The binder covered a surface of an Obtectomera alcohol dehydrogenase formed by an acidic helix and the loops beside it. It was a 126-residue nanobody that reached this surface with all three CDRs. All structures and outcomes described here are model predictions, and none was checked by experiment.

Target sequence: MDINSMAVMEWTVKFYKYMSLANGGKGGTIINVSSIFGYRITPFIPYYHASKYAVLGFSKSMGHEKNFQKFGVRVVTLCPGLTHTNLTANPNAWEDLLDEFVEDLQSNYDWQDPSAIGDGTVEIFREGDSGSAWVVEGSRPAEKIKF

Starting nanobody sequence: EVQLVESGGGLVQAGDSLRLSCTASGRTRFIVVMAWFRQAPGKEREFVSVINKKKGRTDYADSVRGRFSISADSAKNTVYLQMNSLKPEDTAVYYCAVIRGISPAAQRLESSAGHWGQGTQVTVSS

A model of the two together, with the target as the first chain:
Amino acid sequence: MDINSMAVMEWTVKFYKYMSLANGGKGGTIINVSSIFGYRITPFIPYYHASKYAVLGFSKSMGHEKNFQKFGVRVVTLCPGLTHTNLTANPNAWEDLLDEFVEDLQSNYDWQDPSAIGDGTVEIFREGDSGSAWVVEGSRPAEKIKF
Amino acid sequence: EVQLVESGGGLVQAGDSLRLSCTASGRTRFIVVMAWFRQAPGKEREFVSVINKKKGRTDYADSVRGRFSISADSAKNTVYLQMNSLKPEDTAVYYCAVIRGISPAAQRLESSAGHWGQGTQVTVSS
């Protein structure tokens, strides 16, 4: 499990305990960030897929309706599509698959600016049921993911 | 390995048109995004135009928008730059490049280039 997914889970537990009705908190909302690659698979980035799958599964469990009813903490997952950032400017892939990965990224996805993630976060904060996951891709409105 | 060869440059008069070609050879299967840059004497190289051959999307520097047009012929592994209404300010060496990164900004496209051609001179006299 990579450092990124471990940090998300550690922070989520800390905030959850602080907010939980069982610990004297007042409830609240946690929005964790996974990725479209947290529920979609490519052959190029297995460690990234593993880390984002872990965040999604963890968040759905913590946000399960039974937990929300009992502890008052809503946990919702945001799954961004490909977004223009410094991190995505120079992609990497395992083995010798980088050329194919770059071709795939350039050919098959609707890229978006970071402002679309901000807009989607506000939508999800307003609309997201606990345990739900939402995709924001191609600058389109947030859409609830059906598993 | 990819090789890029530009052609079509030359000496023309203000108001004339030229069409530049950039032909890719070698390992061309994965090429999706290609761009044109230019460098005038004593100046930094600047972005001119970009095409995504799979999506058909194009973009242009403001200084050439409306005058230049980029297109591709995938069967010939060739990208074209049609340059109309040429001005003396368009005088430069024109380079084509294969873009390997996914930056949205024109200035980031240059740092994302993986392969460059040798360039073709365009000179526009008044």

Residues are numbered sequentially along each chain, without an antibody numbering scheme. Every change was made in the binder, and each mutant was compared with the current lead, initially the starting nanobody.

R57N replaced a CDR2 arginine that only grazed the target's Asp110. The prediction was essentially unchanged. Asn57 made no lasting contact, and although the binder's Ser103 gained a hydrogen bond to the target's His84, the change was not kept. Position 57 appeared to be peripheral.

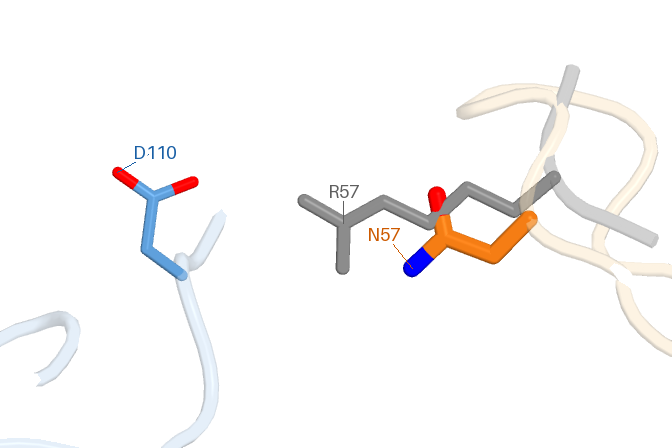
R57N near the target's Asp110, with the old side chain in gray, the new one in orange and target residues in blue. Dashes in these pictures mark polar contacts in a single prediction; a bond that most other predictions lack is treated as absent in the text.

F30W and I102W were made together. Phe30 in CDR1 lay against the target's Asp99, Glu100 and Glu103, and Ile102 in CDR3 against its Pro91, Leu105 and Trp111. The mutant came out far behind and could not be placed reliably on the target. Either indole may have been too bulky.

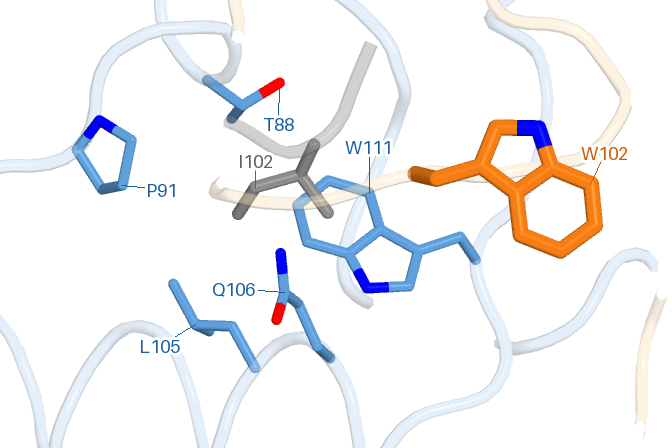
I102W laid onto the earlier pose, with the target's Thr88, Pro91, Leu105, Gln106 and Trp111.

The next mutant combined K54F, at a CDR2 lysine touching the target's Ser107, with G101E, at a CDR3 glycine whose backbone hydrogen-bonded to the target's Gln106. The pair was predicted to destabilize the complex severely, leaving its arrangement uncertain. Both changes made the binder more negative near an acidic surface, a possible cause, but their effects were not separated.

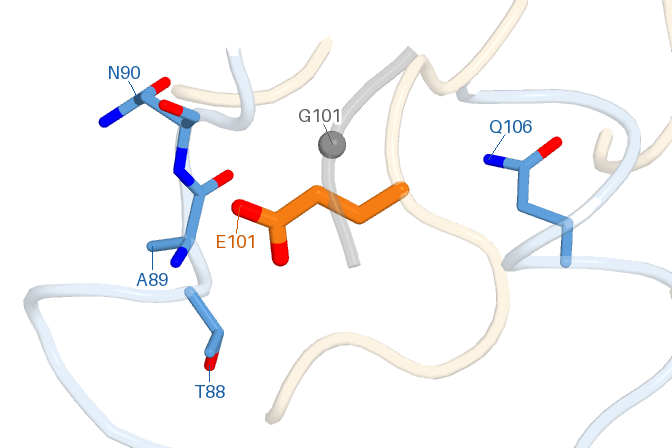
G101E laid onto the earlier pose, with the target's Thr88, Ala89, Asn90 and Gln106.

K55A shortened a CDR2 lysine that hydrogen-bonded to the backbone of the target's Tyr109. This was expected to hurt. No dependable binding mode emerged, plausibly because alanine lacks both the reach and the amino group for that bond.

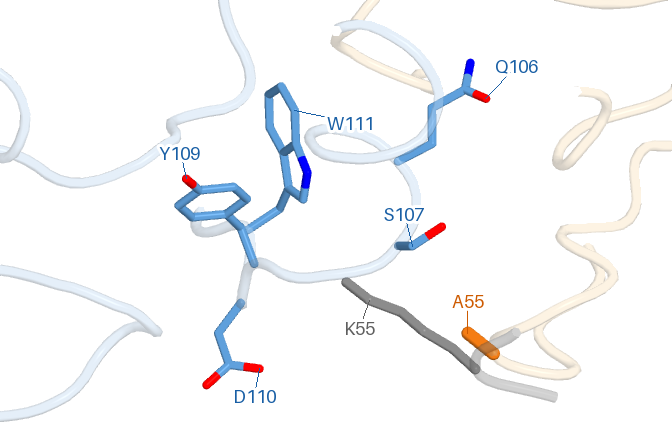
K55A with the target's Gln106, Ser107, Tyr109, Asp110 and Trp111.

F30H put an imidazole in place of the phenyl ring resting on the target's Asp99, Glu100 and Glu103. It came out level with the current lead. His30 kept those neighbors and hydrogen-bonded to Glu103, a bond that may only have repaid the cost of shedding water.

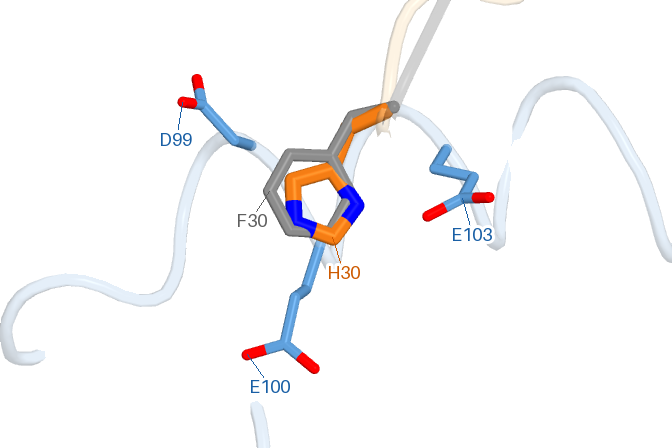
F30H beside the target's Asp99, Glu100 and Glu103.

F30W, on the same acidic patch, was then paired with N52K, at a CDR2 asparagine that hydrogen-bonded to the backbone of the target's Gln106. The prediction put this mutant far behind, with no trustworthy placement. Lysine may be too long to reproduce the asparagine's bond, although the tryptophan could also have been responsible.

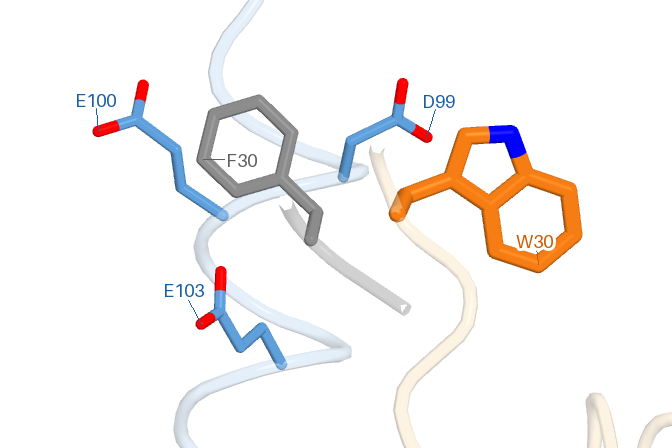
F30W beside the target's Asp99, Glu100 and Glu103.

F30R introduced a positive charge where Phe30 met the target's Asp99, Glu100 and Glu103. The predicted effect was neutral. Arg30 stayed against the patch and formed a salt bridge with Glu103, so a favorable charge pair here seemed worth no more than the phenyl ring it replaced.

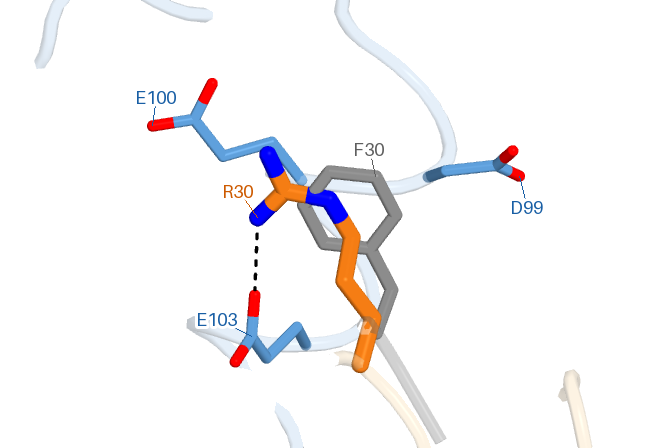
F30R facing the target's Asp99, Glu100 and Glu103.

F30L exchanged the ring on that patch for a smaller, branched side chain. It was predicted to stabilize the complex and became the current lead. Leu30 touched the same target residues, so the contacts did not explain the gain. Leucine may have fitted the nonpolar stems of the acidic side chains more easily.

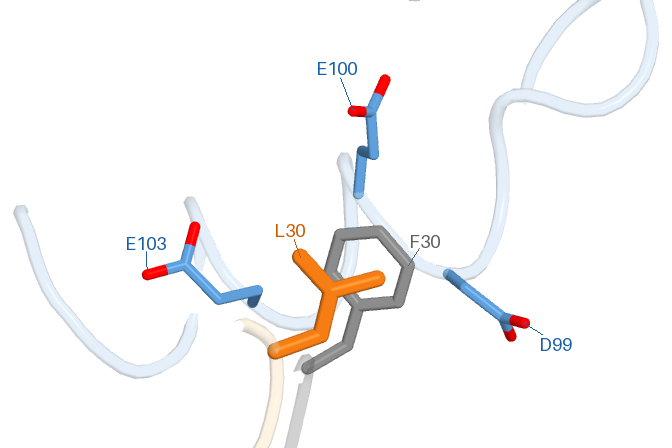
F30L against the target's Asp99, Glu100 and Glu103.

V32A trimmed a CDR1 valine that sat against the target's Glu103 and Gln106. The change was expected to hurt badly, and the binder's position became uncertain. The valine's methyl groups probably filled space against the helix that alanine could not.

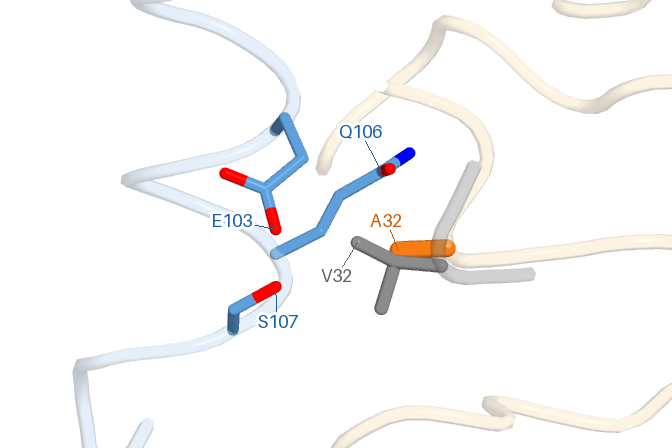
V32A with the target's Glu103, Gln106 and Ser107.

L30M and R100Y altered the leucine on the acidic patch and a CDR3 arginine that, in the current lead, only brushed the target's Val102 and Gln106. Together they came out far behind, without a well-defined complex. Losing a positive charge near the acidic helix may have mattered, but neither change was tested alone.

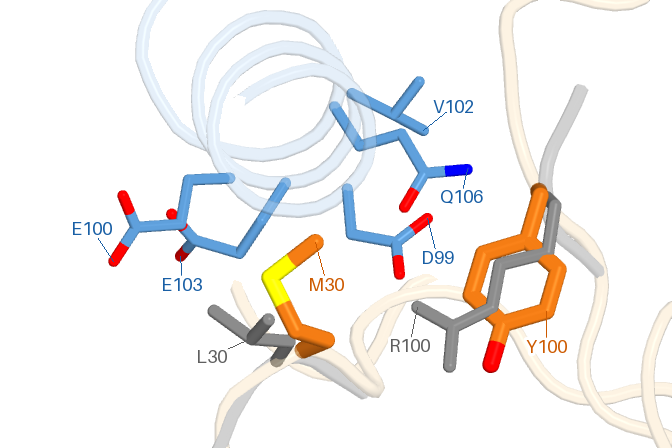
L30M and R100Y laid onto the earlier pose, with the target's Asp99, Glu100, Val102, Glu103 and Gln106.

L30W enlarged the residue touching the target's Asp99, Glu100 and Glu103. The model predicted a less stable complex. Trp30 retained those neighbors, but the binder's Lys55 lost the salt bridge it made to the target's Asp110 in the current lead and gained contact with Ser107. The large ring may have nudged the binder out of position.

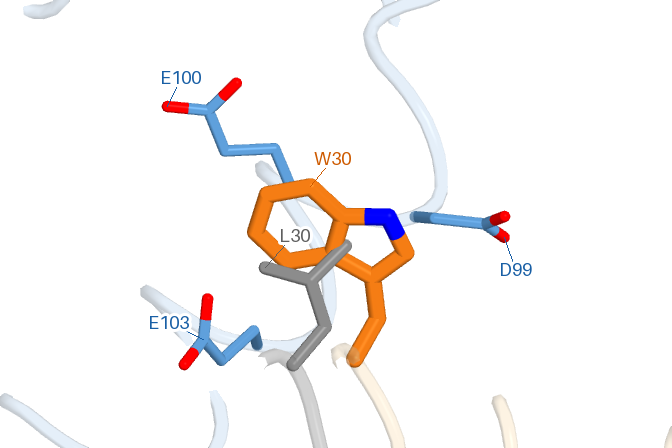
L30W against the target's Asp99, Glu100 and Glu103.

V32A was next combined with G101A, changing the valine against the target's Glu103 and Gln106 and the glycine whose backbone bonded to Gln106. This mutant fell far behind in the prediction and had no reliable placement. V32A alone had done the same, so the result said little about G101A.

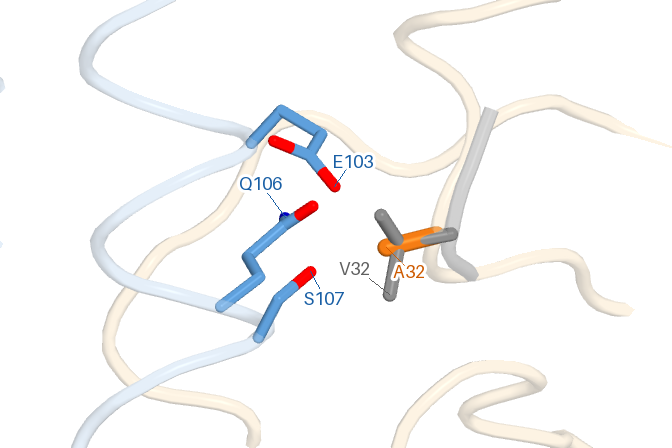
V32A near the target's Glu103, Gln106 and Ser107.

I99V removed a methyl group from a CDR3 isoleucine that hydrogen-bonded to the target's Gln106 through its backbone. It came out ahead and was carried forward with Leu30. The bond persisted, and the binder's Ile102, Ser103 and Pro104 gained contacts with the target's Val102, His84 and Trp111, respectively. The smaller side chain probably acted indirectly, letting CDR3 settle closer to the target.

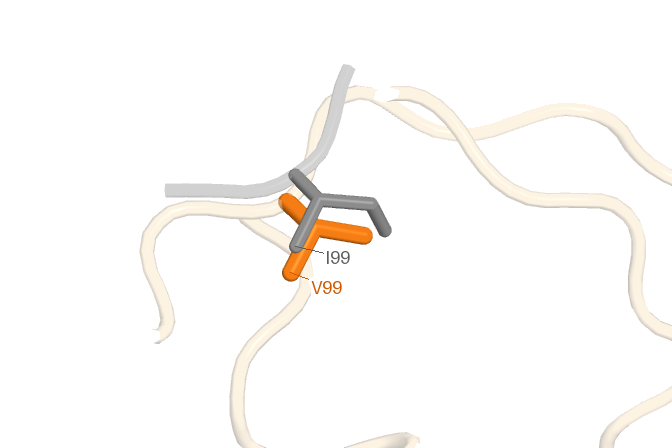
I99V, with no target residue close enough to be drawn.

L30F restored phenylalanine on the acidic patch, while L109R replaced a CDR3 leucine that had no lasting target contact. The pair was expected to help, and both changes joined Val99 in the current lead. Phe30 met the usual residues, and Arg109 stayed out of steady contact. The binder's Ile102 traded the target's Pro91 for Thr88, and its Ser103 left His84. Long-range attraction between Arg109 and the acidic surface was a possible reason, but no mutant isolated it.

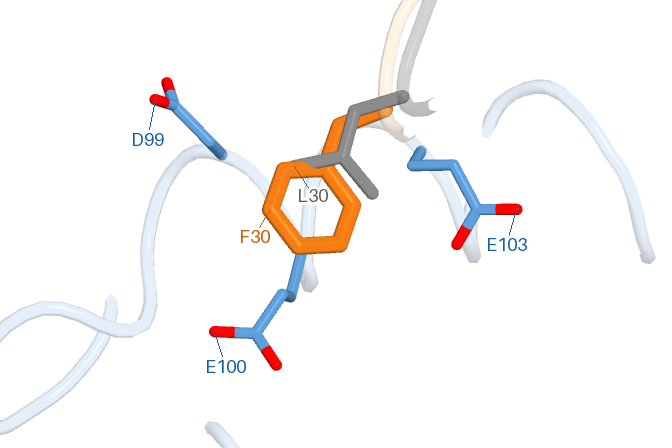
L30F beside the target's Asp99, Glu100 and Glu103.

S103V changed a CDR3 serine lying against the target's Trp111. A large destabilization was predicted. Val103 touched both His84 and Trp111, but the binder's Ile102 slipped from Thr88 and Trp111 toward Pro91, and its Lys55 lost the salt bridge to Asp110. The branched side chain seemed to displace the loop.

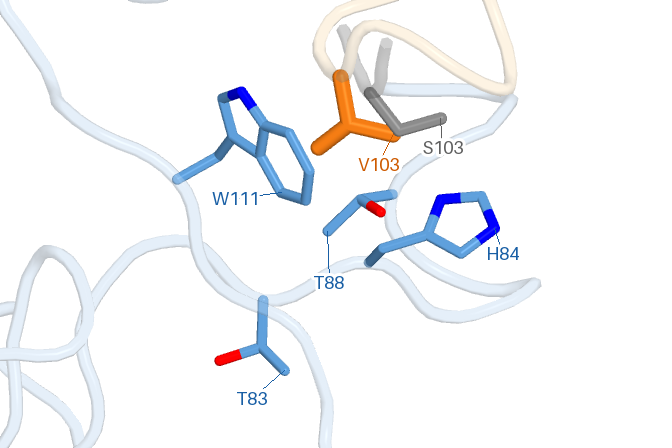
S103V with the target's Thr83, His84, Thr88 and Trp111.

G101A, now alone, added a methyl group to the glycine whose backbone bonded to the target's Gln106. It made no appreciable difference to the prediction and was not kept. Ala101 preserved the bond, suggesting that the position had room for a small side chain.

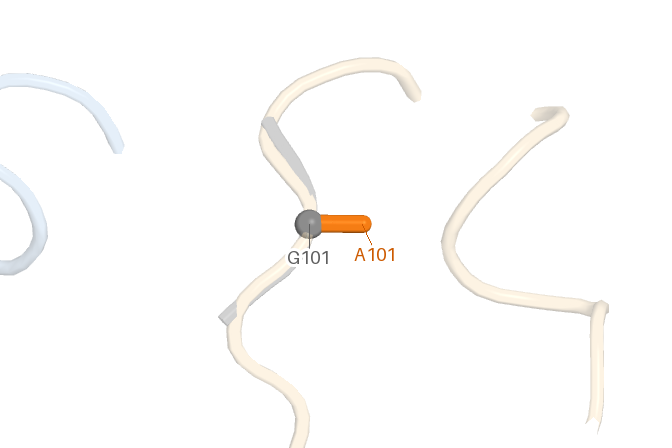
G101A, with no target residue near enough to be drawn.

V32A was repeated on the current lead, where the valine still lay against the target's Glu103 and Gln106. Again it came out far behind. Ala32 only skimmed Glu103, Gln106 and Ser107, and although the binder's Ser103 regained His84, its Lys55 lost the salt bridge to Asp110. This supported the idea that the valine seats the binder on the helix.

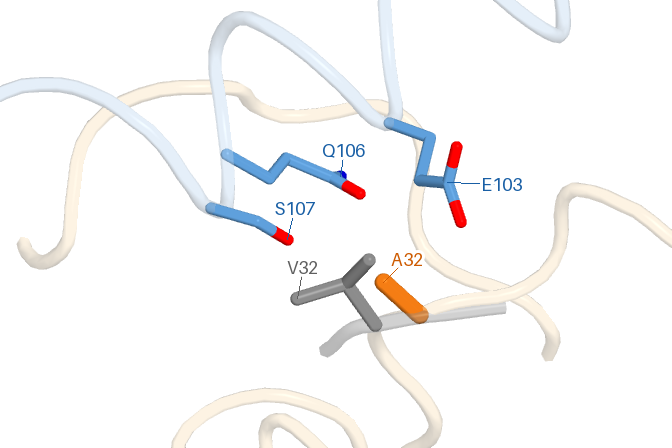
V32A opposite the target's Glu103, Gln106 and Ser107.

P104V replaced a CDR3 proline resting on the target's Trp111. The change was predicted to destabilize the complex greatly. Val104 moved to the target's His84, touching it and hydrogen-bonding to it through the backbone. The binder's Arg100, Ile102 and Ser103 gained contacts with the target's Val102, Pro91 and His84, respectively, but the bridge from Lys55 to Asp110 disappeared. Proline's rigid ring had probably held the loop in a better shape.

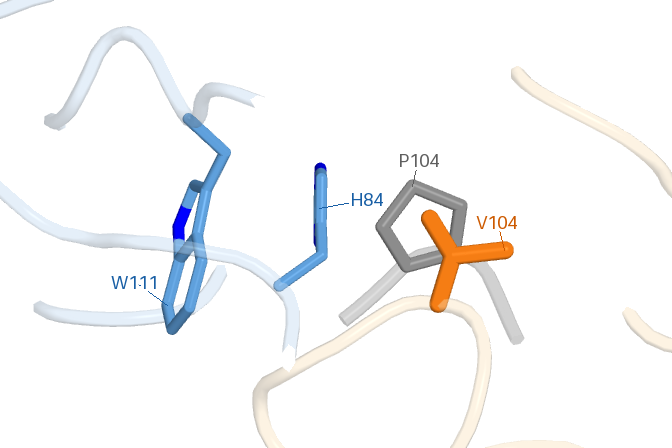
P104V with the target's His84 and Trp111.

The best design overall differed from the start only by I99V and L109R, since position 30 had returned to phenylalanine. It came out far ahead of the starting nanobody, and its interface was predicted with confidence.

Final nanobody sequence: EVQLVESGGGLVQAGDSLRLSCTASGRTRFIVVMAWFRQAPGKEREFVSVINKKKGRTDYADSVRGRFSISADSAKNTVYLQMNSLKPEDTAVYYCAVVRGISPAAQRRESSAGHWGQGTQVTVSS

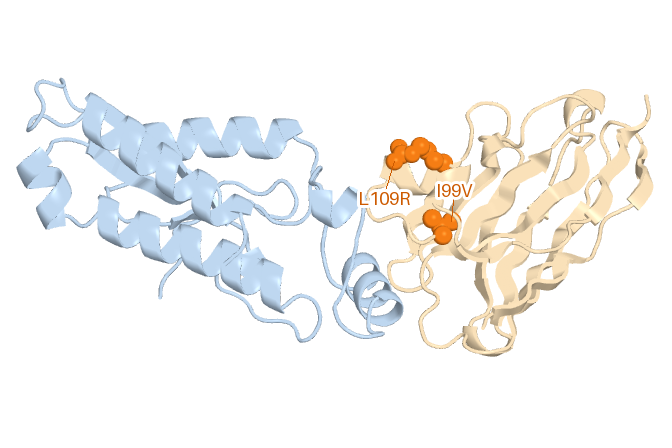
The final complex, with the target in pale blue, the binder in pale orange and side chains that differ from the start as orange spheres.

The predictions favored a binder built around the target's Gln106, with Val32 and Val33 against it, Asn52 bonded to its backbone, and the backbones of Val99 and Gly101 bonded to it from CDR3. Binder position 32 needed more bulk than alanine, position 99 did better with valine than isoleucine, and position 101 accepted glycine or alanine. On the acidic helix, position 30 suited leucine or phenylalanine, gained nothing from histidine or arginine, and disfavored tryptophan.

Positive side chains on the binder complemented the target's acids, with Lys55 reaching Asp110 and the Tyr109 backbone, and Arg100 pairing with Asp99. Around the target's Trp111, the favored arrangement was a nonpolar Ile102, a small Ser103 and a rigid Pro104. The predictions argued against shortening Val32 or Lys55, placing valine at 103 or 104, and accepting new contacts at the expense of the salt bridge from the binder's Lys55 to the target's Asp110.